Mutating a nanobody against a putative pterin-4-alpha-carbinolamine dehydratase

Starting nanobody (VHH): QVQLQESGGGVVGPGGSLRLACAFSGRIDSSYNIAWFRQTPGEERDFVAAISLKRGITSYGDFVEGRFTITRDNAKNTVNLQMNFLKPEDTADYYCAALRLLSPGLPETYWGQGTQVTVSS

Target, a putative pterin-4-alpha-carbinolamine dehydratase from Pseudomonadota: MIHKLTSEERATQIAALHGWQAATGRDAIQRQFKFADFNEAFGFMTRVAIKAQEMDHHPEWFNVYDKVEITLSTHEANGVTERDIRLAAFIDSITA

This is the structural model for those sequences.
Amino acid sequence: MIHKLTSEERATQIAALHGWQAATGRDAIQRQFKFADFNEAFGFMTRVAIKAQEMDHHPEWFNVYDKVEITLSTHEANGVTERDIRLAAFIDSITA
Amino acid sequence: QVQLQESGGGVVGPGGSLRLACAFSGRIDSSYNIAWFRQTPGEERDFVAAISLKRGITSYGDFVEGRFTITRDNAKNTVNLQMNFLKPEDTADYYCAALRLLSPGLPETYWGQGTQVTVSS
């Protein structure tokens, strides 16, 4: 059984990530991205999708042209878990 | 060794401004973020703001609402928190921290000793 992070654990790990923040009104983390064009945005989404499928842990996300918004939460835990942090850290590693 | 020293706390009236500084030294490289947290007695520490040392990426807690700005002075190894439009509910001990993830779920965190901010009428 996967455990939901405490508020302090979530705050500390958000602070250790890059540009992620708590979502308003729910136990989730989110980050907004802007790319040079759609090809770069879609390529980024493709890399995230491959990792997400490997983890069997998928983001909630939205894309318009060069912008992507990603929200991470674990449905079965009704909140942020280590799996969300793991996917967020992967995303950080490919956007640096 | 990682050393963090906060300064700039004090007493200010509602609507006022303060500028906190965090001087950091020791074994800190670009893999760390520098962050500010705050705490009132009997409560958890709340995330205020963070800046990555590698790319300067910033993030803020929801309650900040555009009132605070975190910046880095690379020449002085200092991270500053400019706090504007202060409210009584901003009264707290403010802590500087240096943080990184060793792996997902395993943060490495170093804390400063804190500086008190009091907003009173």

All structures and binding effects here are computed, not measured, and may be mistaken. Numbering is sequential along each chain and follows no antibody scheme.

The starting design lies along the target helix that ends at Ala16 and the loop after it. Framework residues Phe37 and Phe47, with CDR2 Ala50, cover target Ala11, Ile14 and Ala15, while CDR1 Asn33 hydrogen bonds to the backbone of target Ala15, Ala16 and Leu17. CDR2 also meets target His18, Gly19 and the C-terminus. CDR3 covers target Thr12, Gln13 and Ala16 and reaches a second helix at Ile85 and Arg86. Each mutant is made from, and compared with, the best design so far, called the reference.

Mutant 1. In the S52T, P107I, T109S variant, the predicted interaction with the target is strengthened. In CDR3, Ile107 keeps proline's contacts with target Thr12 and Gln13 and adds Ala16. Thr52 rests on target His18 as serine did, and Ser109 gives up a marginal touch on target Thr12. Binder Ile57 slips off target His18, and binder Leu101 off target Ala16 and Leu17. Broader nonpolar cover at 107 may help, but no mutation is isolated. All three are carried into the new reference.

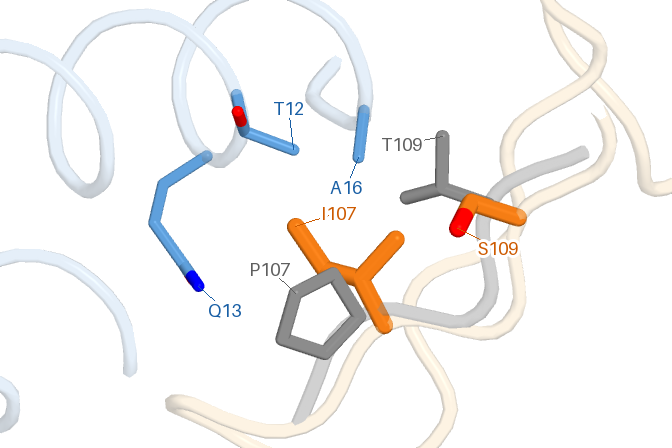
P107I and T109S near target Thr12, Gln13 and Ala16, with old side chains gray, new ones orange and target residues blue. These views use one predicted model apiece and draw its polar contacts as dashes; a bond that most other predictions lack is treated as absent in the text.

Mutant 2. Predicted binding under T52I is severely impaired. Ile52 still meets target His18, but binder Phe47 loses target Ala11 and Ile14, and binder Ala50 loses target Ala15. Replacing the hydroxyl with a larger hydrocarbon group may lever this face off the helix. Thr52 stays.

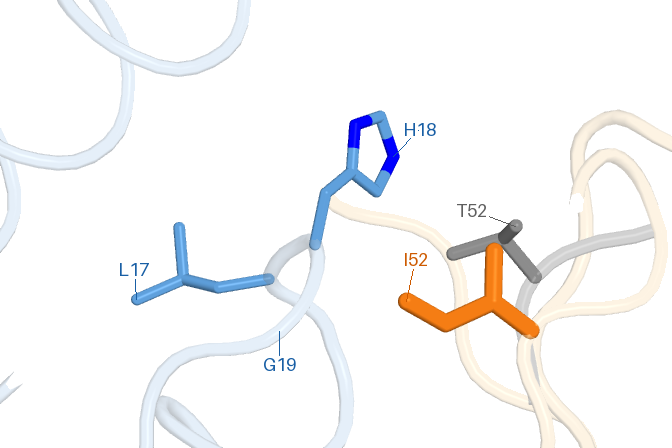
T52I beside target Leu17, His18 and Gly19.

Mutant 3. Under N33I, R55H and P104T, expected affinity goes down sharply, and no reliable complex is modelled. Isoleucine cannot reproduce the side-chain hydrogen bonds of Asn33 to the target backbone, a plausible cause. However, the contacts of Arg55 with target Ala96 and Pro104 with target Arg86 are altered too, so the cause is unresolved. The reference stands.

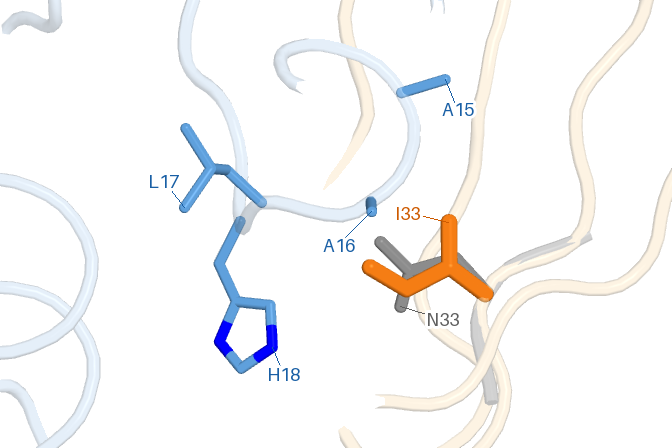
N33I, laid onto the earlier design's pose, with target Ala15 to His18.

Mutant 4. A35G is assessed next, and its predicted binding is on par with the reference. CDR1 Ala35 only grazes target Ala15, and glycine makes no lasting contact. Binder Trp111 gains target Thr12 and binder Ile57 regains target His18, while binder Ile107 loses target Thr12 and Ala16. The methyl group seems dispensable, but the mutation is not kept.

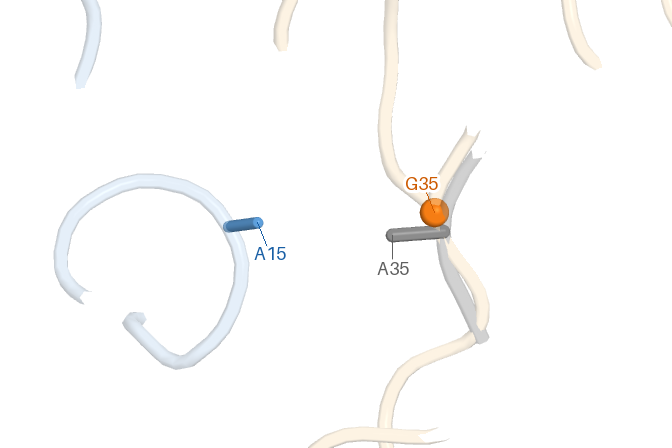
A35G near target Ala15.

Mutant 5. In the R55N variant, the modelled interaction is preserved. CDR2 Arg55 lies against the target's C-terminal Ala96 and hydrogen bonds to its backbone, whereas the shorter asparagine hardly reaches it. Binder Ile57 again picks up target His18. The terminal hydrogen bond appears to be worth little. The reference is unchanged.

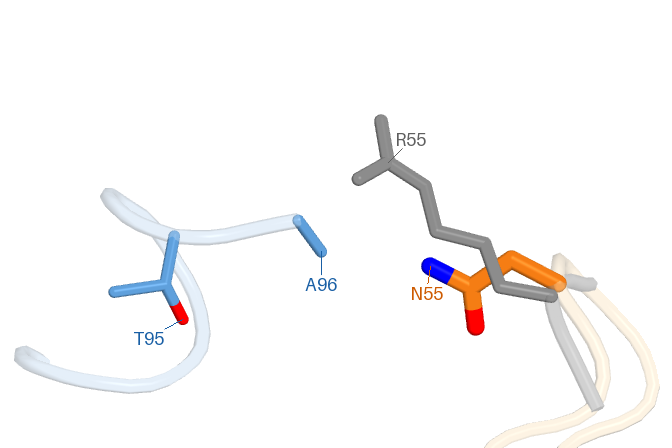
R55N near target Thr95 and Ala96.

Mutant 6. Binding under I107R is predicted to be greatly impaired. Arg107 gains a hydrogen bond to target Thr12 but drops isoleucine's packing on target Gln13 and Ala16, and the return of binder Ile57 to target His18 does not compensate. This patch of helix seems to prefer compact nonpolar cover to a long, charged side chain. Ile107 stays.

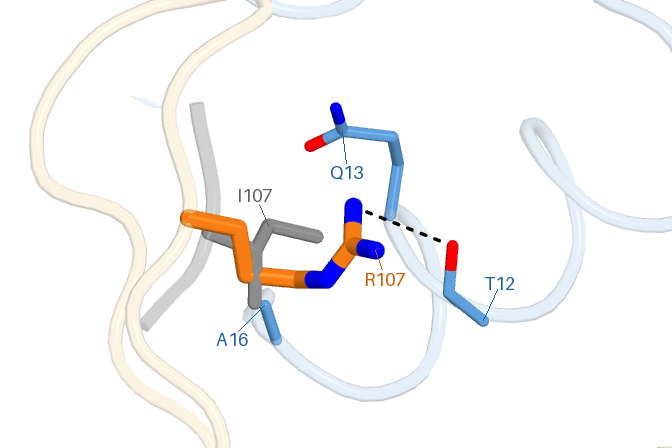
I107R against target Thr12, Gln13 and Ala16.

Mutant 7. Under R55L, I57R and P104W, computed affinity falls steeply. Leu55 touches target Ala96 without the hydrogen bond, which Arg57 now supplies. Arg57 also brings a positive charge close to target Arg31, where isoleucine was neutral and only lightly engaged. Trp104 spreads from target Arg86 onto Glu82. Charge repulsion and the bulky ring are both suspects, and all three mutations are dropped.

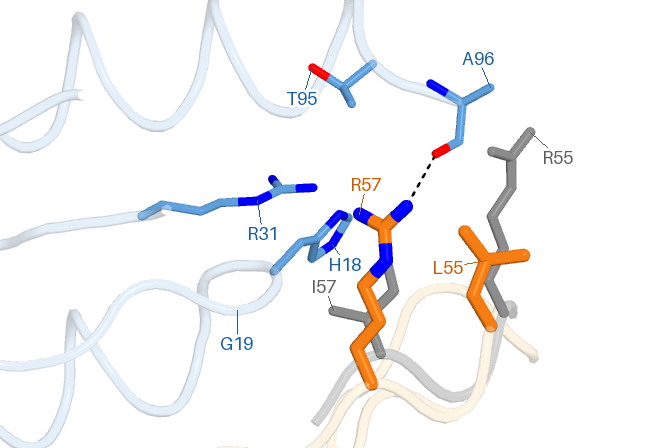
I57R and R55L with target His18, Gly19, Arg31, Thr95 and Ala96.

Mutant 8. For A35F, S59N and L101I, predicted binding is far weaker than that of the reference, with no dependable pose. The original residues sit at target Ala15, Gly19 and Ile85, respectively. A phenyl ring might not fit where Ala35 already brushes the helix, but the mutations cannot be separated. None is kept.

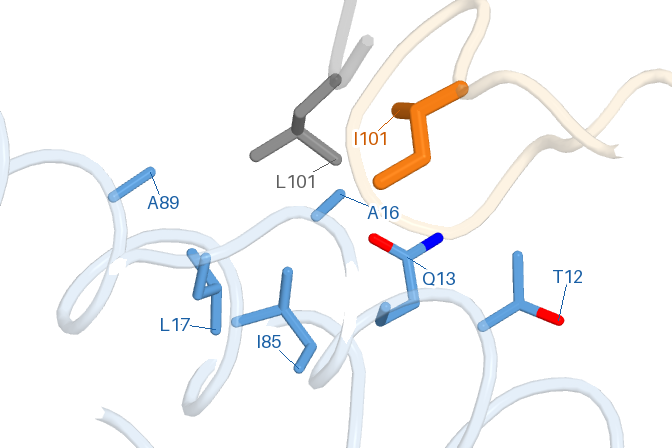
L101I among target Gln13, Ala16, Leu17, Ile85 and Ala89.

Mutant 9. In the R55K variant, the predicted interaction is preserved. Lysine keeps the charge and the packing on target Ala96 but loses the hydrogen bond, and binder Ile57 settles on target His18. As with asparagine, position 55 appears tolerant. Arg55 remains.

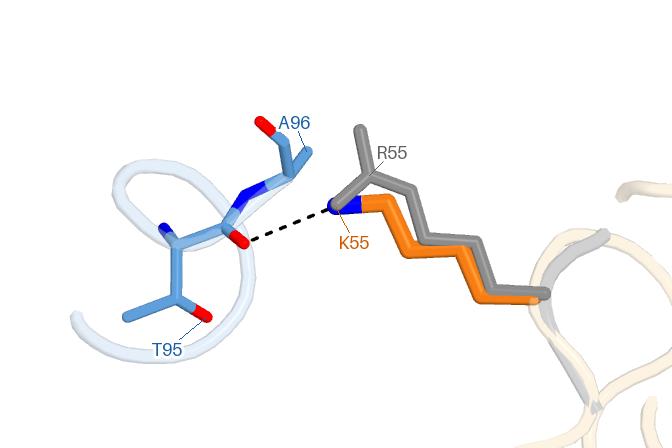
R55K near target Thr95 and Ala96.

Mutant 10. Modelled binding under L99E is heavily impaired, and the nanobody finds no convincing placement. CDR3 Leu99 covers target Thr12, Ala15 and Ala16. Glutamate would probably bury a charge against this largely nonpolar surface, with no counter-charge to offset it. Leu99 stays.

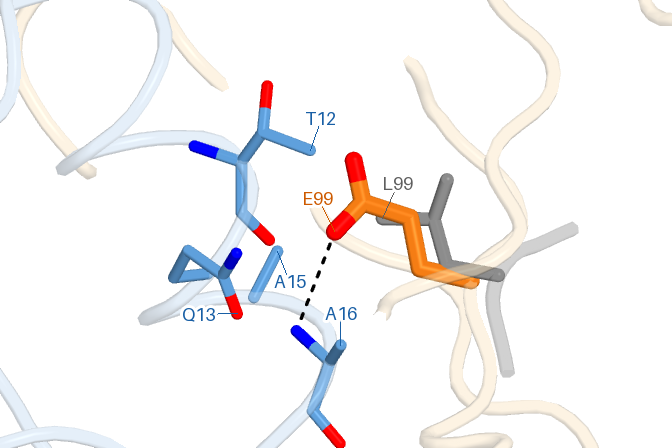
L99E with target Thr12, Gln13, Ala15 and Ala16.

Mutant 11. Under G105L, predicted affinity goes up. CDR3 Gly105 offers only a backbone hydrogen bond to target Gln13. Leucine keeps that bond and packs on target Leu5, Gln13 and Glu82, while binder Ile57 recovers target His18. The side chain likely fills unused space between the two target helices. This mutant becomes the reference.

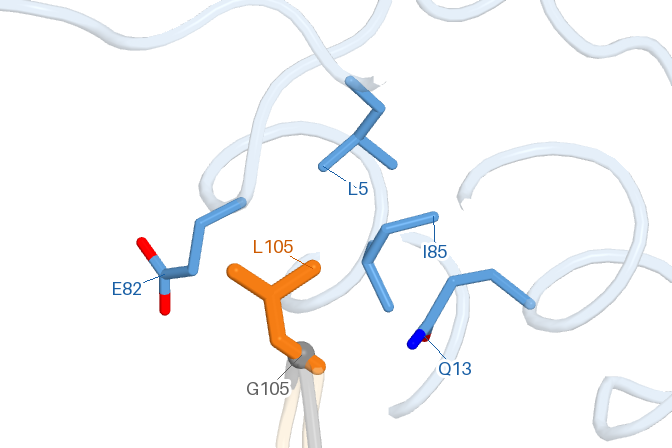
G105L among target Leu5, Gln13, Glu82 and Ile85.

Mutant 12. The combination N33H, S59D and L99I gives predicted binding far below that of the reference, and no trustworthy complex. It puts a ring in place of the Asn33 amide that binds the target backbone, a charge beside target Gly19, and a beta-branched residue over target Ala15 and Ala16. Any of these could be responsible, and all are discarded.

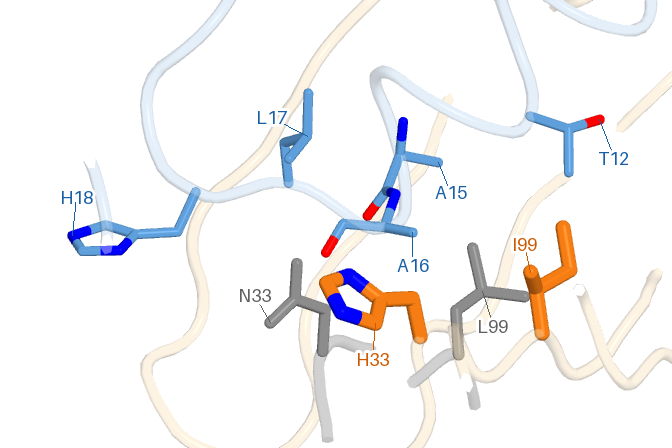
N33H and L99I with target Thr12 and Ala15 to His18.

Mutant 13. In the T58W variant, the computed interaction is preserved. Both residues merely skim target Gly19, so this CDR2 side chain probably points away from the interface. Binder Ser59 gains a hydrogen bond to the backbone of target Trp20, while binder Ile57 leaves target His18. The mutation is not adopted.

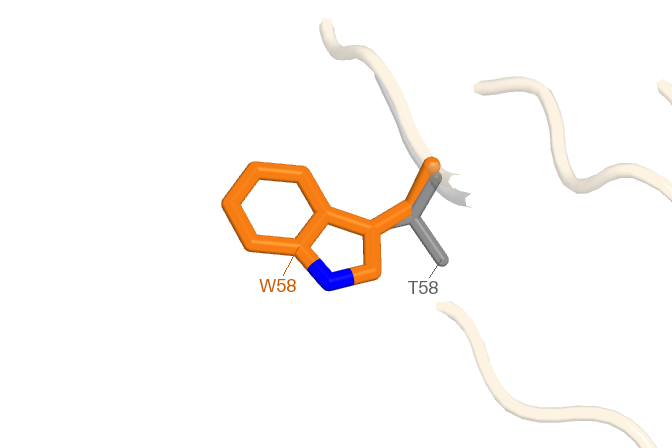
T58W, with no target residue close enough to be drawn.

Mutant 14. Binding under L99G is expected to be drastically impaired, and no pose is well supported. Glycine removes the side chain covering target Ala15 and Ala16, presumably leaving a hollow and a looser CDR3. Avoiding a charge here is evidently not enough. The reference holds.

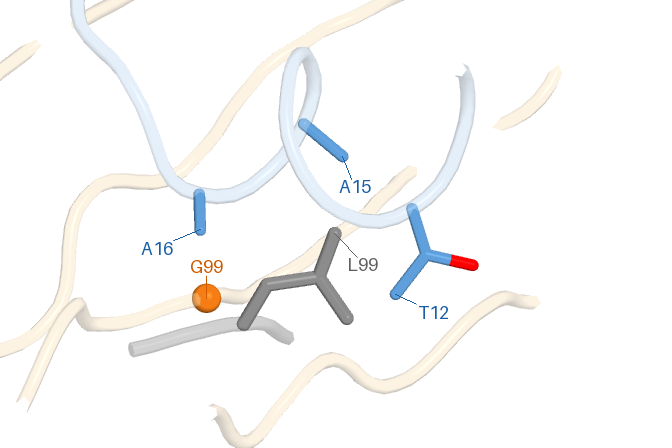
L99G near target Thr12, Ala15 and Ala16.

Mutant 15. Under L99Y, predicted affinity goes down sharply, again without a credible complex. Tyrosine is longer and more rigid than leucine, and the space over target Ala15 and Ala16 may not accommodate its ring and hydroxyl. Leu99 is retained.

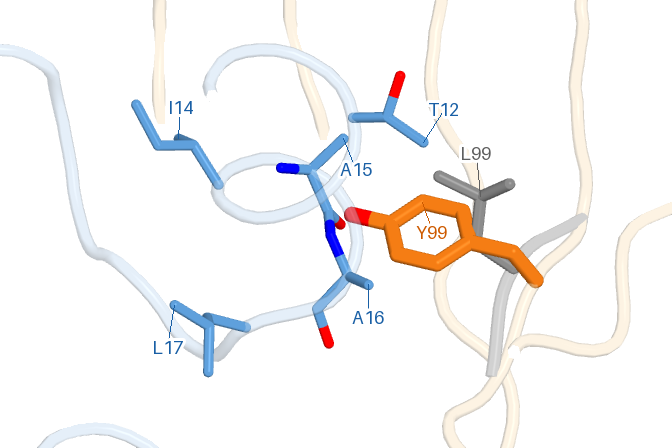
L99Y, laid onto the earlier design's pose, with target Thr12 and Ile14 to Leu17.

Mutant 16. For L99F, modelled binding is weaker than that of the reference. Phe99 keeps target Ala15 and Ala16 and also touches Thr12, but binder Asn33 loses its packing on target Ala16. The penalty is milder than for glutamate, glycine or tyrosine, suggesting that this site wants a nonpolar residue of about leucine's size. The mutation is dropped.

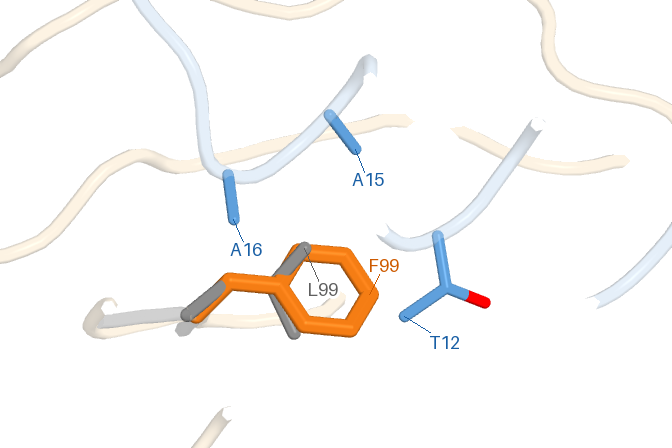
L99F against target Thr12, Ala15 and Ala16.

Mutant 17. In the P104Y variant, the predicted interaction is weakened. Pro104 rests on target Glu82 and Arg86, while tyrosine keeps only Arg86. Neighbouring binder Leu105 also loses its packing on target Leu5 and Gln13. Proline may hold CDR3 in the shape that seats that leucine, and it stays.

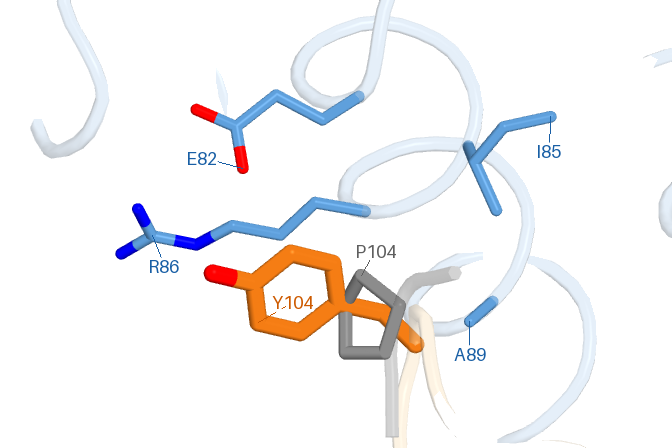
P104Y near target Glu82, Ile85, Arg86 and Ala89.

Mutant 18. Predicted binding under T52N, L106F and I107L is badly impaired. Asn52 adds a hydrogen bond to target His18, but Phe106 loses a faint contact with target Gln13, and Leu107 keeps only target Thr12, giving up Gln13 and Ala16. Binder Leu105 loses target Leu5 and both its packing and its hydrogen bond at target Gln13. CDR3 appears to come unseated, though no single mutation can be blamed. None is carried forward.

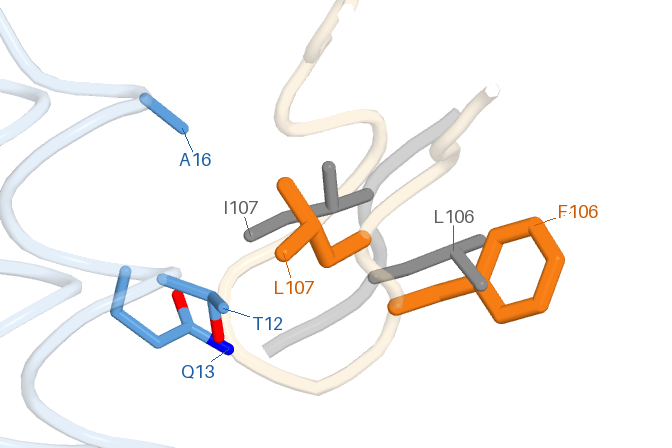
I107L and L106F near target Thr12, Gln13 and Ala16.

Mutant 19. Under L101R, expected affinity goes up. CDR3 Leu101 sits only loosely among target Gln13, Ala16, Leu17, Ile85 and Ala89. Arginine hydrogen bonds to both the backbone and side chain of target Gln13 and packs on target Ala16 and Leu17, so its length and polar tip both seem useful. Binder Leu105 trades packing on target Leu5 and Gln13 for Arg86, binder Glu44 gains a hydrogen bond to the backbone of target Glu8, and binder Ile57 leaves target His18. This mutant becomes the reference.

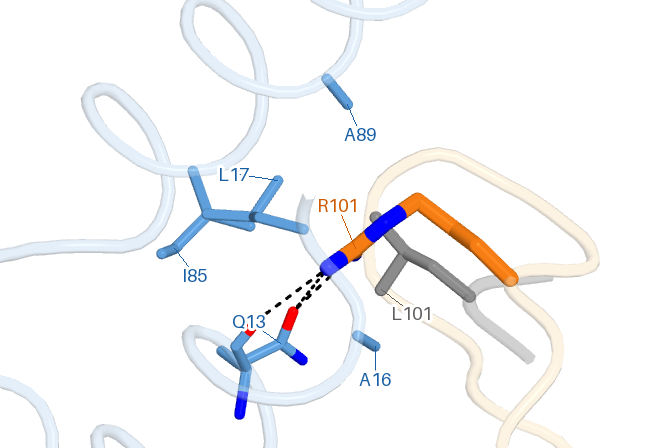
L101R among target Gln13, Ala16, Leu17, Ile85 and Ala89.

The best design overall is mutant 19, carrying S52T, L101R, G105L, P107I and T109S. Its interface is modelled with confidence, and its predicted binding is far stronger than that of the starting design.

Final sequence: QVQLQESGGGVVGPGGSLRLACAFSGRIDSSYNIAWFRQTPGEERDFVAAITLKRGITSYGDFVEGRFTITRDNAKNTVNLQMNFLKPEDTADYYCAALRRLSPLLIESYWGQGTQVTVSS

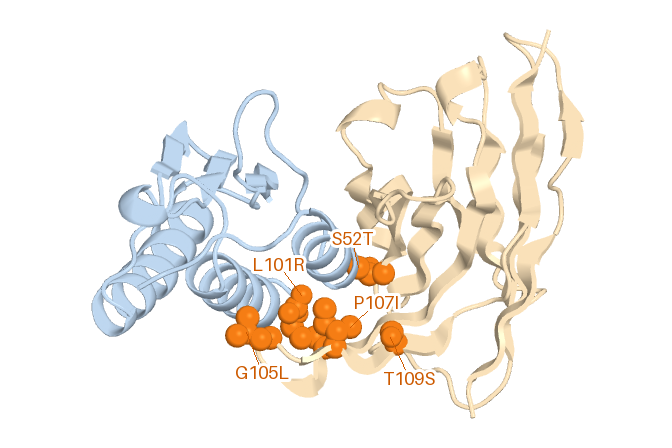
The final complex, with the target pale blue, the binder pale orange and side chains that differ from the start as orange spheres.

The predictions favor close nonpolar cover of the target helix from Ala11 to Ala16, supplied by binder Phe37, Phe47, Ala50, Leu99 and Ile107. Position 99 is especially demanding, with leucine outperforming every replacement tried. Around this core they favor Arg101 bonding to target Gln13, Pro104 and Leu105 against the helix bearing target Glu82 to Arg86, and a small residue such as threonine at 52 beside target His18. Asn33 bonds to the target backbone where the helix ends and looks worth keeping, although it is never mutated alone. Binder positions 35, 55 and 58 tolerate the single mutations tried, without gain.

The predictions disfavor charge, glycine or aromatic rings at binder position 99, arginine at 107, isoleucine at 52 and tyrosine at 104. With less certainty, they also argue against a positive charge near target Arg31. An added hydrogen bond appears to pay when it comes with close packing, as at 101, and not when it costs packing, as at 107.